# Side-Chain Substitutions in an Antibody Fv Against RibT

The target was the RibT protein from Companilactobacillus: MLSKYSDENKKIAMGFLSYIGDLKDLDNLEQELELYSEDENRQLYLWKSNMEDYSGIVALSFSKNTVFVEYISLNPSYRSQSNVFKIFDDIQQRFPELIILGNFTLSQQIQQWRQNKQKLEKDKKEKEND

The starting antibody Fv, numbered sequentially along each chain, was: VH: QVQLVQSGAEVKKPGASVKVSCKGSGYDFERHAIHWVRQAPGQRLEWIGEIIPALDIIRYNQKFKGRVTLTVDISASTAYMELSSLRSEDTAVYYCARLNGRGGSGFIWGQGTLVTVSS VL: DVVMTQSPLSLPVTPGEPASISCRSSQSLLDILGKIFFNWYLQKPGQSPQLLIYGVSNRASGVPDRFSGSGSGTDFTLKISRVEAEDVGVYYCMQSSFIPPTFGQGTKVEIK

Co-folded model of the target and the binder:
């Protein structure tokens, strides 16, 4: 589940950002947060894997027909392909008309996510027809 | 100018605890992570953990979890590393460090504290 | 944990000649953000480590341009184009792309 970042969650957001190697002091963390508060086309979302506490943060940028995943930072115990795919599902559910894109690192995972989603939908239709 | 000044050398017996201090000056102490790293004689450097005072975040290398405690006294601009249940292999120079500027520019290091564990 | 392996472990040099140190990681240091957090440090005898190179290839402030870093993925190299007597000490590579940050074994550079 995605929740849009607000100043009420500043400390929590900084915590997730501080897993990124160069974001270890508040000046760098605050500068990173300002990028997403001063530009309407850049948004930060806190992410929950279930109904419990936040497990990570997701940075998004937007164009006309696309949402670009800039980065994902997760608590160490949540760093799995299945959780990354759940994040892409949650992004698509929140922005159903936008195409999800990512940088070179994320583009392979997004492509695998799309293939897995299509396979699961095909398998569901085959079971319903049986 | 940023400085990290550590407490003096210590000699301990096996099973004891040691608490090393690291006083920061020349910067806003609570806004920067303090890292702890050790170097046993002839061994590689080992990261022990980090504390980010303003965020109340403490992270430990799993190797030391359960034996190490990181704390700060913000009013004294001082970080502490306490290592319990000392063993002879804990004999090392212990460093505190913080990042040197923006963009992951590496550490500024304290002068080191020799902790010797011997019977 | 990511294992960092340096080669060689001992490097005798003649002043004025080039030197090269390798560091290999047990896994790619390219994180999910497409960034690599990889540094080189020099520890001179009796001193704390000092930063030479950060972010694979960026020289730290005050570091001479005879030092250069390069690499990607799992393979990284520090080069000294012309070794000077003051360059003796132990060189360490470090990764901080993944927790815990880890260091190489060190390469002792000394005058022949």
């Amino acid at each position: 589940m995605l929740s849009k970042y607000s100043d009420e969650n500043k400390k929590i957001a900084m915590g997730f950002l501080s897993y990124i190697g160069d974001l270890k002091d508040l000046d760098n963390l605050e500068q990173e947060l300002e990028l997403y508060s001063e530009d309407e086309n850049r948004q930060l979302y806190l992410w929950k894997s279930n109904m419990e506490d936040y497990s990570g943060i997701v940075a998004l940028s937007f164009s006309k027909n696309t949402v670009f995943v800039e980065y994902i930072s997760l608590n160490p115990s949540y760093r799995s392909q299945s959780n990354v795919f759940k994040i892409f599902d949650d992004i698509q559910q929140r922005f159903p008309e936008l195409i999800i894109l990512g940088n070179f690192t994320l583009s392979q995972q997004i492509q695998q996510w799309r293939q897995n989603k299509q396979k699961l939908e095909k398998d569901k239709k085959e079971k319903e027809n049986d | 100018q940023v400085q990290l000044v550590q407490s003096g050398a210590e000699v301990k017996k096996p099973g004891a605890s040691v608490k090393v201090s690291c006083k920061g000056s020349g910067y806003d102490f609570e806004r920067h992570a303090i890292h702890w790293v050790r170097q046993a004689p002839g061994q590689r450097l080992e990261w022990i953990g980090e504390i980010i005072p303003a965020l109340d975040i403490i992270r430990y290398n799993q190797k030391f979890k359960g034996r190490v405690t990181l704390t700060v006294d913000i009013s004294a601009s001082t970080a502490y590393m306490e290592l319990s249940s000392l063993r002879s292999e804990d004999t090392a120079v212990y460093y505190c460090a913080r990042l040197n500027g923006r963009g992951g520019s590496g550490f500024i290091w304290g002068q080191g504290t020799l902790v010797t564990v011997s019977s | 944990d990511v294992v960092m392996t340096q080669s060689p472990l001992s490097l005798p040099v003649t002043p004025g000649e080039p030197a090269s140190i390798s560091c290999r990681s047990s896994q790619s240091l390219l994180d999910i953000l497409g960034k690599i957090f990889f540094n080189w440090y020099l520890q001179k005898p009796g001193q704390s480590p000092q930063l030479l190179i950060y972010g694979v290839s960026n020289r730290a402030s005050g570091v001479p341009d005879r030092f250069s870093g390069s690499g990607s993925g799992t393979d990284f190299t520090l080069k000294i184009s012309r070794v000077e007597a003051e360059d003796v000490g132990v060189y360490y590579c470090m990764q901080s792309s993944f927790i815990p940050p880890t260091f190489g074994q060190g390469t002792k550079v000394e005058i022949k």

Every structure and binding outcome here came from prediction, not measurement.

## 1. Heavy G104N, light K35Y and light F37L

These substitutions likely made the Fv a looser binder than the starting design. Light Y35 reached target I20 and Y71, but light L33 lost those same partners, suggesting that one side chain had merely displaced another. Light L37 kept target G21 but gave up D22, and heavy N104 found no steady partner.

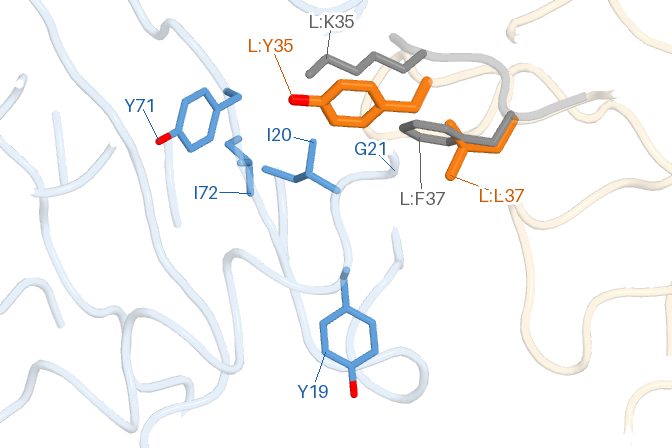
Light F37L and K35Y near target I20, G21 and Y71, with the old binder overlaid on the new pose (old side chains gray, new orange, target residues blue). The close-ups each come from a single predicted structure, whose polar contacts are dashed; a bond that most other predictions lack is treated as absent in the text.

## 2. Heavy G104N, light D31N and light K35Y

With the start still the baseline, this candidate lowered predicted affinity. Both asparagines, like their predecessors, only grazed the target. Light Y35 settled against target I20, and light L33 again left I20 and Y71, reinforcing the impression of competition for one hydrophobic patch.

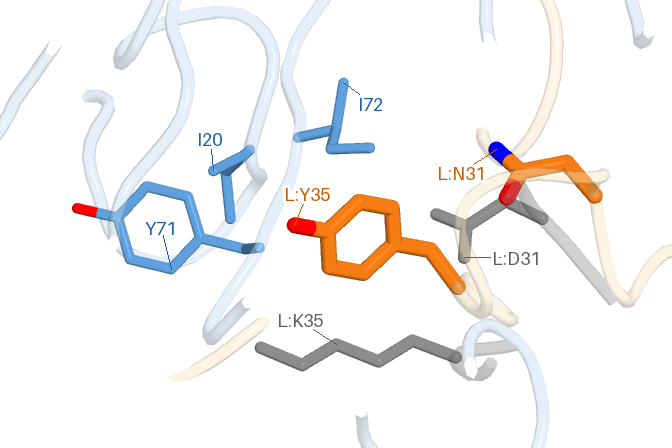
Light K35Y and D31N near target I20, Y71 and I72, with the old binder overlaid on the new pose.

## 3. Heavy R31F, heavy R59L and light I99M

These substitutions brought a large predicted impairment of binding. Heavy R31 had formed salt bridges with target D27 and E30, heavy R59 had hydrogen-bonded to target G15 and S18, and light I99 had rested against target Y19. Nonpolar side chains cannot replace the arginines' polar bonds, a plausible cause, although the new complex could not be modelled reliably.

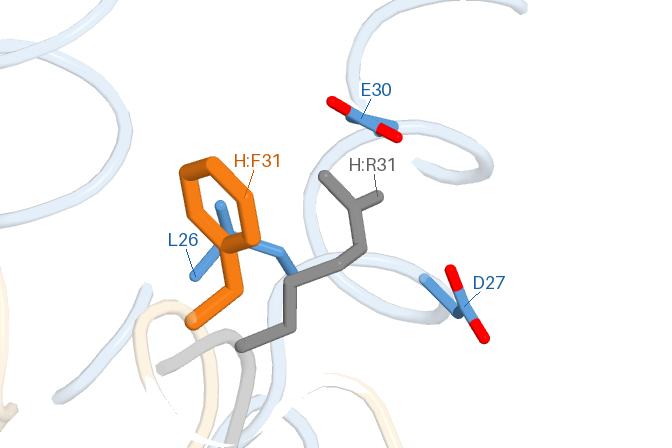
Heavy R31F, overlaid on the earlier pose, beside target L26, D27 and E30.

## 4. Heavy R31K, L55Q and R102K

This candidate was likely a much looser binder than the start. Its placement was uncertain, leaving only the old contacts as evidence. Glutamine put a polar group where heavy L55 had met hydrophobic target M14 and L26. The lysines preserved charge but lacked arginine's branched array of hydrogen-bond donors.

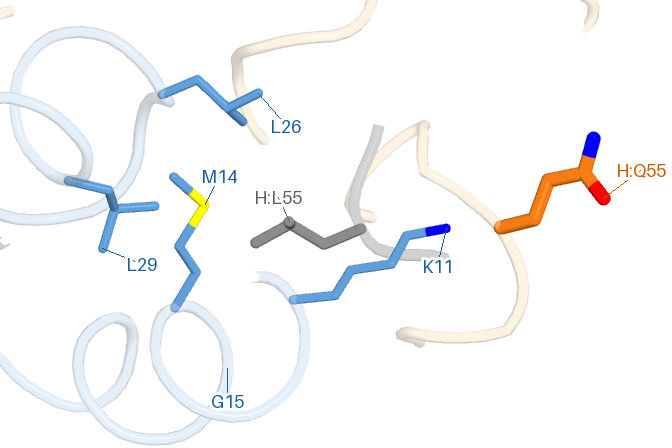
Heavy L55Q, overlaid on the earlier pose, near target M14, L26 and L29.

## 5. Heavy L55F, L99V and R102K

Against the start, these substitutions sharply lowered computed affinity. Heavy L55 had lain against target M14 and L26, heavy L99 against target K24, and heavy R102 against target N28 and Q31. Each replacement kept its broad chemical class, so shape may have mattered, but no dependable structure emerged to confirm this.

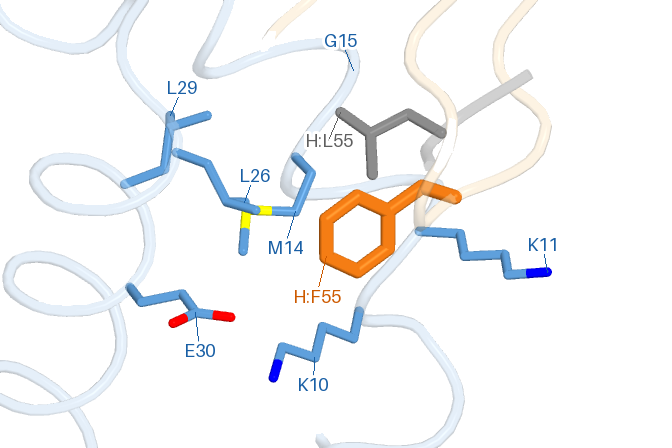
Heavy L55F near target M14, L26 and L29.

## 6. Heavy R31V, heavy R102Q and light L33M

What followed from these changes was a severe impairment of modelled binding. Valine could not reproduce the salt bridges from heavy R31 to target D27 and E30, which may have contributed. Without a trustworthy pose, the effects of heavy Q102 and light M33 remained unknown.

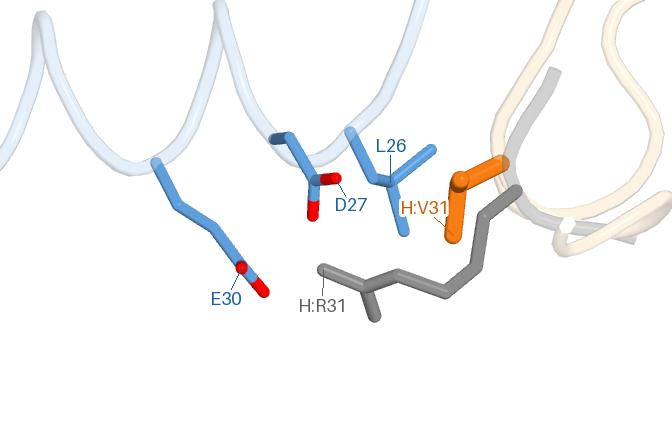
Heavy R31V, overlaid on the earlier pose, beside target L26, D27 and E30.

## 7. Heavy L99Y and R102D

This pair likely loosened binding relative to the start. Heavy Y99 still met target K24, but the backbone hydrogen bond between heavy A33 and that lysine disappeared. Heavy D102 lost target N28 and Q31 and brushed D25, where another negative charge was probably unwelcome.

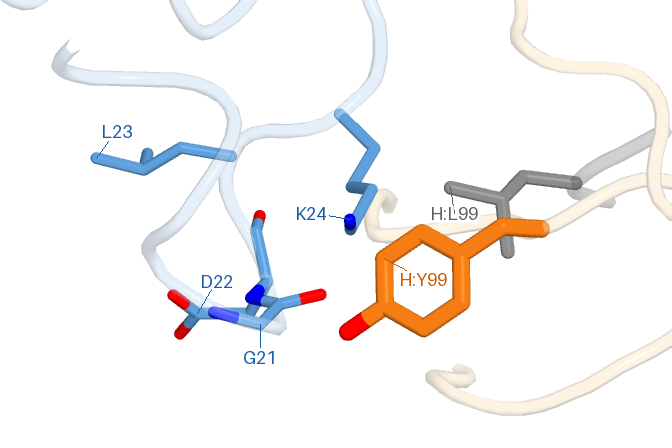
Heavy L99Y beside target D22, L23 and K24.

## 8. Heavy L55M, heavy G103H and light L33F

Compared with the start, this candidate lowered expected affinity. Heavy M55 added contacts with target K24 and L29, light F33 shifted from target I20 and Y71 to I72 and S73, and heavy H103 stayed peripheral. Hydrogen bonds from heavy A33 and R59 to the backbone of target K24 and S18 were lost, perhaps outweighing the extra packing.

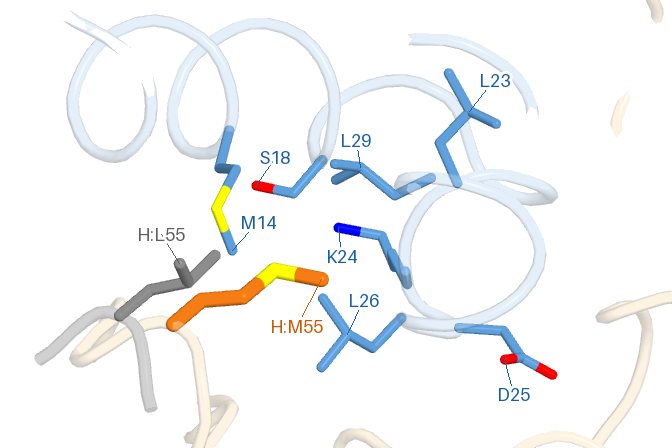
Heavy L55M among target M14, K24, L26 and L29.

## 9. Heavy R59V and light D31N

The predicted consequence of this pair was greatly impaired binding. No reliable pose was found. Light D31 had only skimmed target T105, so suspicion fell on heavy R59, whose hydrogen bonds to target G15 and S18 a short, nonpolar valine could not supply.

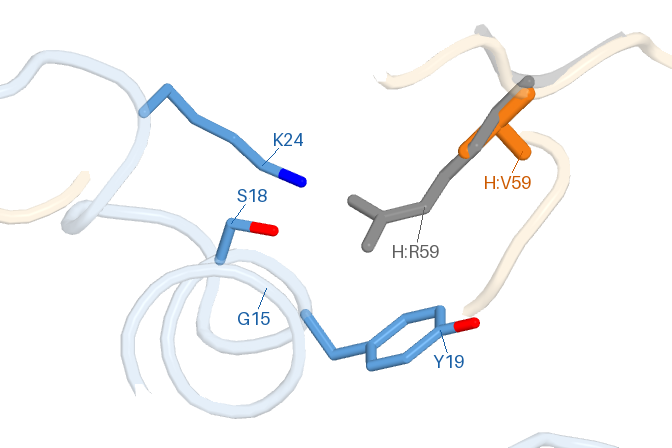
Heavy R59V, overlaid on the earlier pose, near target G15, S18 and Y19.

## 10. Heavy H32R and A33D

These substitutions likely made the Fv a far looser binder than the start. Heavy H32 had leaned on target D25, while heavy A33 had bonded to target K24, backbone to backbone. Such a close approach may leave little room for larger, charged side chains, though the new geometry was too uncertain to tell.

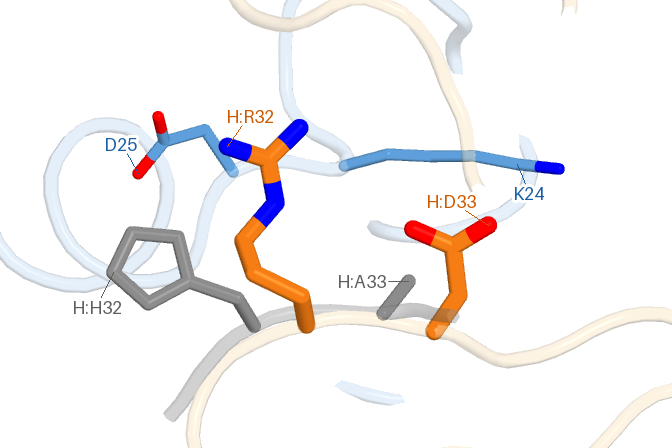
Heavy H32R and A33D beside target K24 and D25.

## 11. Heavy R59I and light F37I

With the start as baseline, this pair greatly reduced predicted affinity. The complex could not be placed with confidence. Light F37 had covered target G21 and D22, and heavy R59 had bonded to target G15 and S18. As in candidates 3 and 9, an aliphatic replacement for that arginine was a plausible culprit.

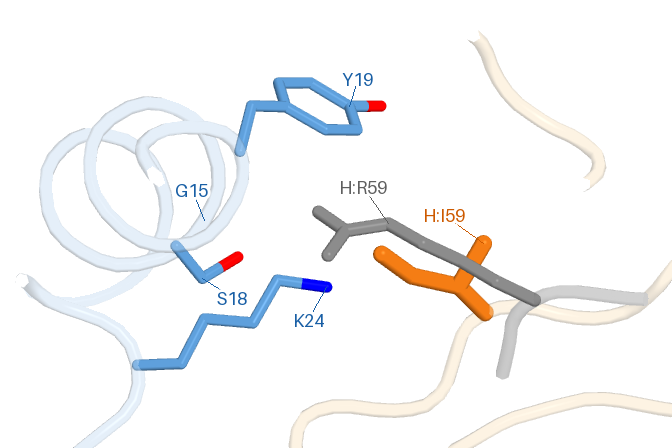
Heavy R59I near target G15, S18 and Y19.

## 12. Heavy G104N and light L33R

These changes brought a large enhancement of predicted binding. Light R33 kept the leucine's contacts with target I20 and Y71, added L23, and formed salt bridges with D22 and E32. Arginine's hydrocarbon stem and charged tip apparently suited a hydrophobic patch bordered by acids. Heavy N104 made no lasting contact, although its contribution was not isolated. Both substitutions were carried forward in the best design so far.

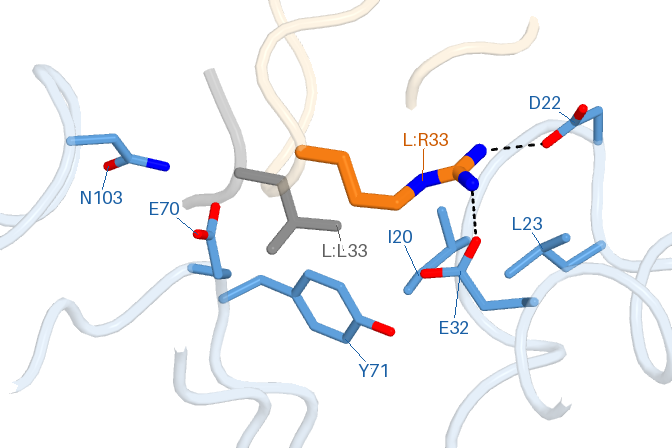
Light L33R among target I20, D22, L23, E32 and Y71.

## 13. Heavy R31K, heavy E50D and light S96Y

This set likely made binding much looser than in candidate 12. Heavy K31 kept the salt bridge to target D27 but lost E30, and heavy D50 no longer bridged to target K24. Light Y96 gained packing against target G21, while heavy A54 and D56 lost target L26 and K11. Preserving charge seemed insufficient when reach was shortened.

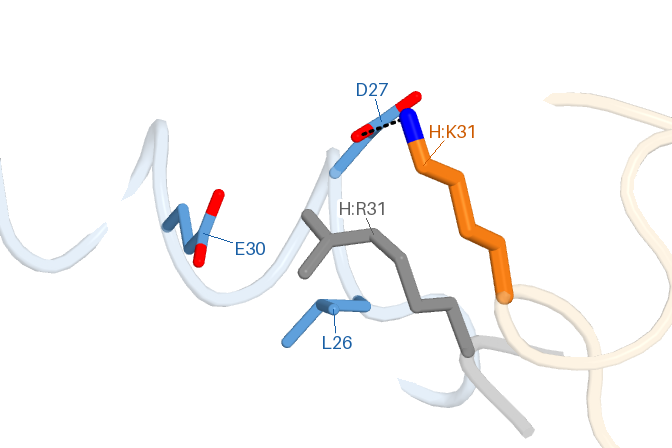
Heavy R31K beside target L26, D27 and E30.

## 14. Heavy L99T, heavy G103Q and light F37L

With candidate 12 as baseline, these substitutions raised predicted affinity. Their own contacts did not explain why: heavy T99 surrendered the leucine's packing against target D22, K24 and D25, heavy Q103 had no stable partner, and light L37 simply retained target G21 and D22.

The benefit may have been indirect, since light K35 gained a salt bridge to target D22 and heavy R102 a backbone hydrogen bond with target N28, although hydrogen bonds to target D25 were lost. Light F37L had also appeared in candidate 1, so context probably mattered. All three substitutions joined the best design so far.

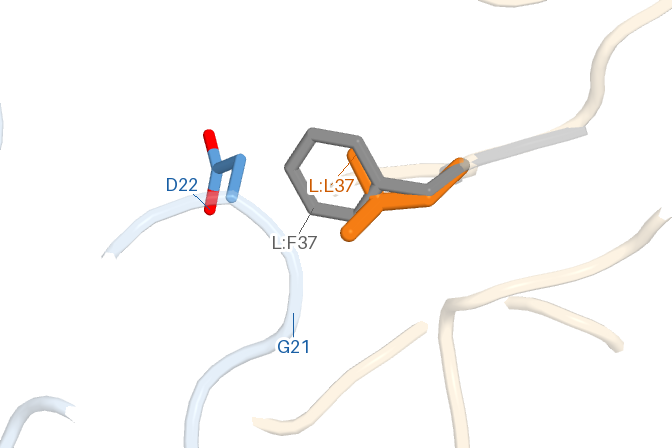
Light F37L beside target G21 and D22.

## 15. Heavy S105Y, light I32N and light R33H

Applied to candidate 14, these changes impaired modelled binding. Light H33 preserved the arginine's packing but replaced its salt bridges to target D22 and E32 with hydrogen bonds, probably a poor exchange beside acids. Light N32 traded packing against target I20, Y71 and S73 for a hydrogen bond to the I72 backbone. Heavy Y105, like the serine, lay against target D22.

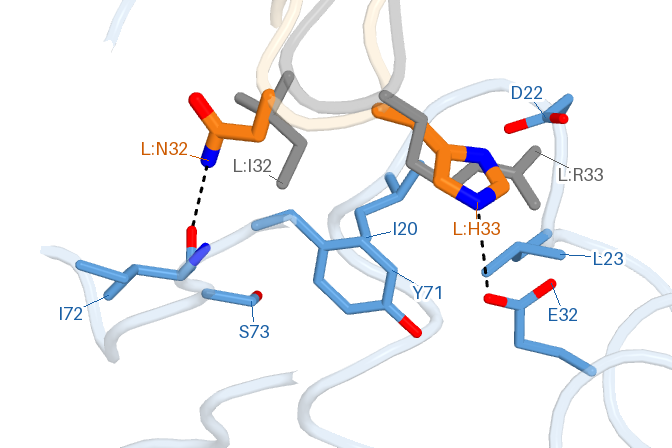
Light R33H and I32N near target D22, E32, Y71 and I72.

## 16. Heavy L55A and T99Y

This pair likely produced a far looser binder than candidate 14. Heavy A55 lost target L26 and scarcely reached M14, and neighbouring heavy A54 also left L26. Heavy Y99 gained target D22 and K24, but heavy R102 lost its bond to target N28. The added bulk apparently could not compensate for uncovering the hydrophobic patch.

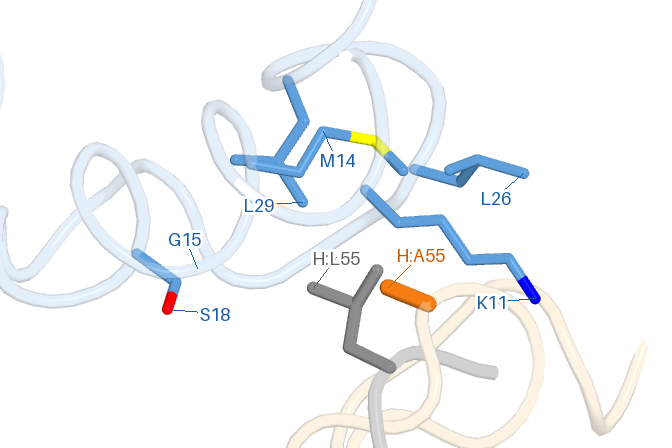
Heavy L55A near target M14, L26 and L29.

## 17. Heavy D56N and light I99L

Against candidate 14, these substitutions kept predicted affinity about at baseline. Heavy N56 lost the salt bridge to target K11, heavy L55 slipped from target L26, and light L99 remained marginal beside target Y19 and K24. The lost contacts seemed to carry little net weight here. Neither substitution was retained.

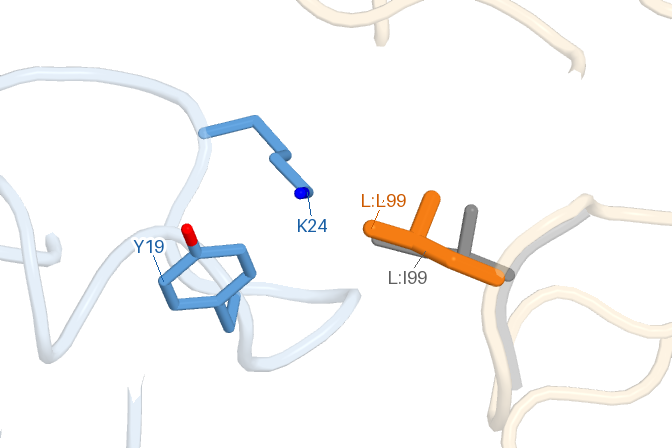
Light I99L near target Y19 and K24.

## The final design and what RibT wants from a binder

Candidate 14 was the best overall, with a confidently modelled interface and far better predicted binding than the start. It carried heavy L99T, G103Q and G104N with light L33R and F37L.

Its sequence was: VH: QVQLVQSGAEVKKPGASVKVSCKGSGYDFERHAIHWVRQAPGQRLEWIGEIIPALDIIRYNQKFKGRVTLTVDISASTAYMELSSLRSEDTAVYYCARTNGRQNSGFIWGQGTLVTVSS VL: DVVMTQSPLSLPVTPGEPASISCRSSQSLLDIRGKILFNWYLQKPGQSPQLLIYGVSNRASGVPDRFSGSGSGTDFTLKISRVEAEDVGVYYCMQSSFIPPTFGQGTKVEIK

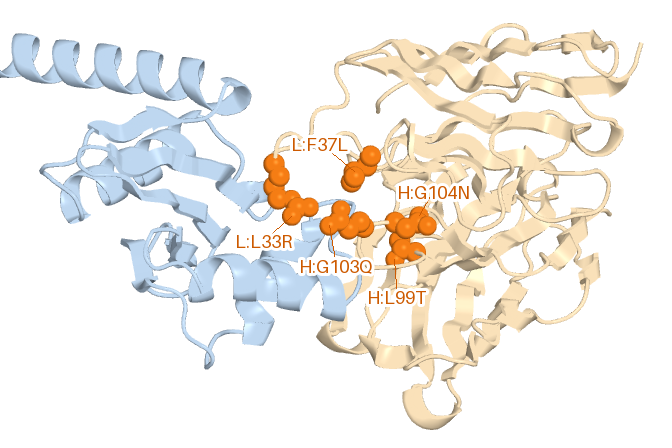
The final complex, with the target pale blue, the binder pale orange and side chains that differ from the start as orange spheres.

Because substitutions always came in groups, preferences at single positions remained inferences. The predictions favored long, charged side chains around the target loop from I20 to D25 and its flanking helices: light R33 for target D22 and E32, heavy R31 for target D27 and E30, heavy R59 for target G15 and S18, and heavy E50 for target K24. They also favored a small heavy A33 beside the backbone of target K24, leucine at heavy 55 against target M14, and an aliphatic light I32 against target I20 and Y71.

The predictions disfavored shortening or neutralizing those charged residues, replacing heavy L55, and placing tyrosine at light 35 or heavy 99. Added packing tended not to help when it displaced existing contacts, whereas the salt bridge to target K11 appeared dispensable.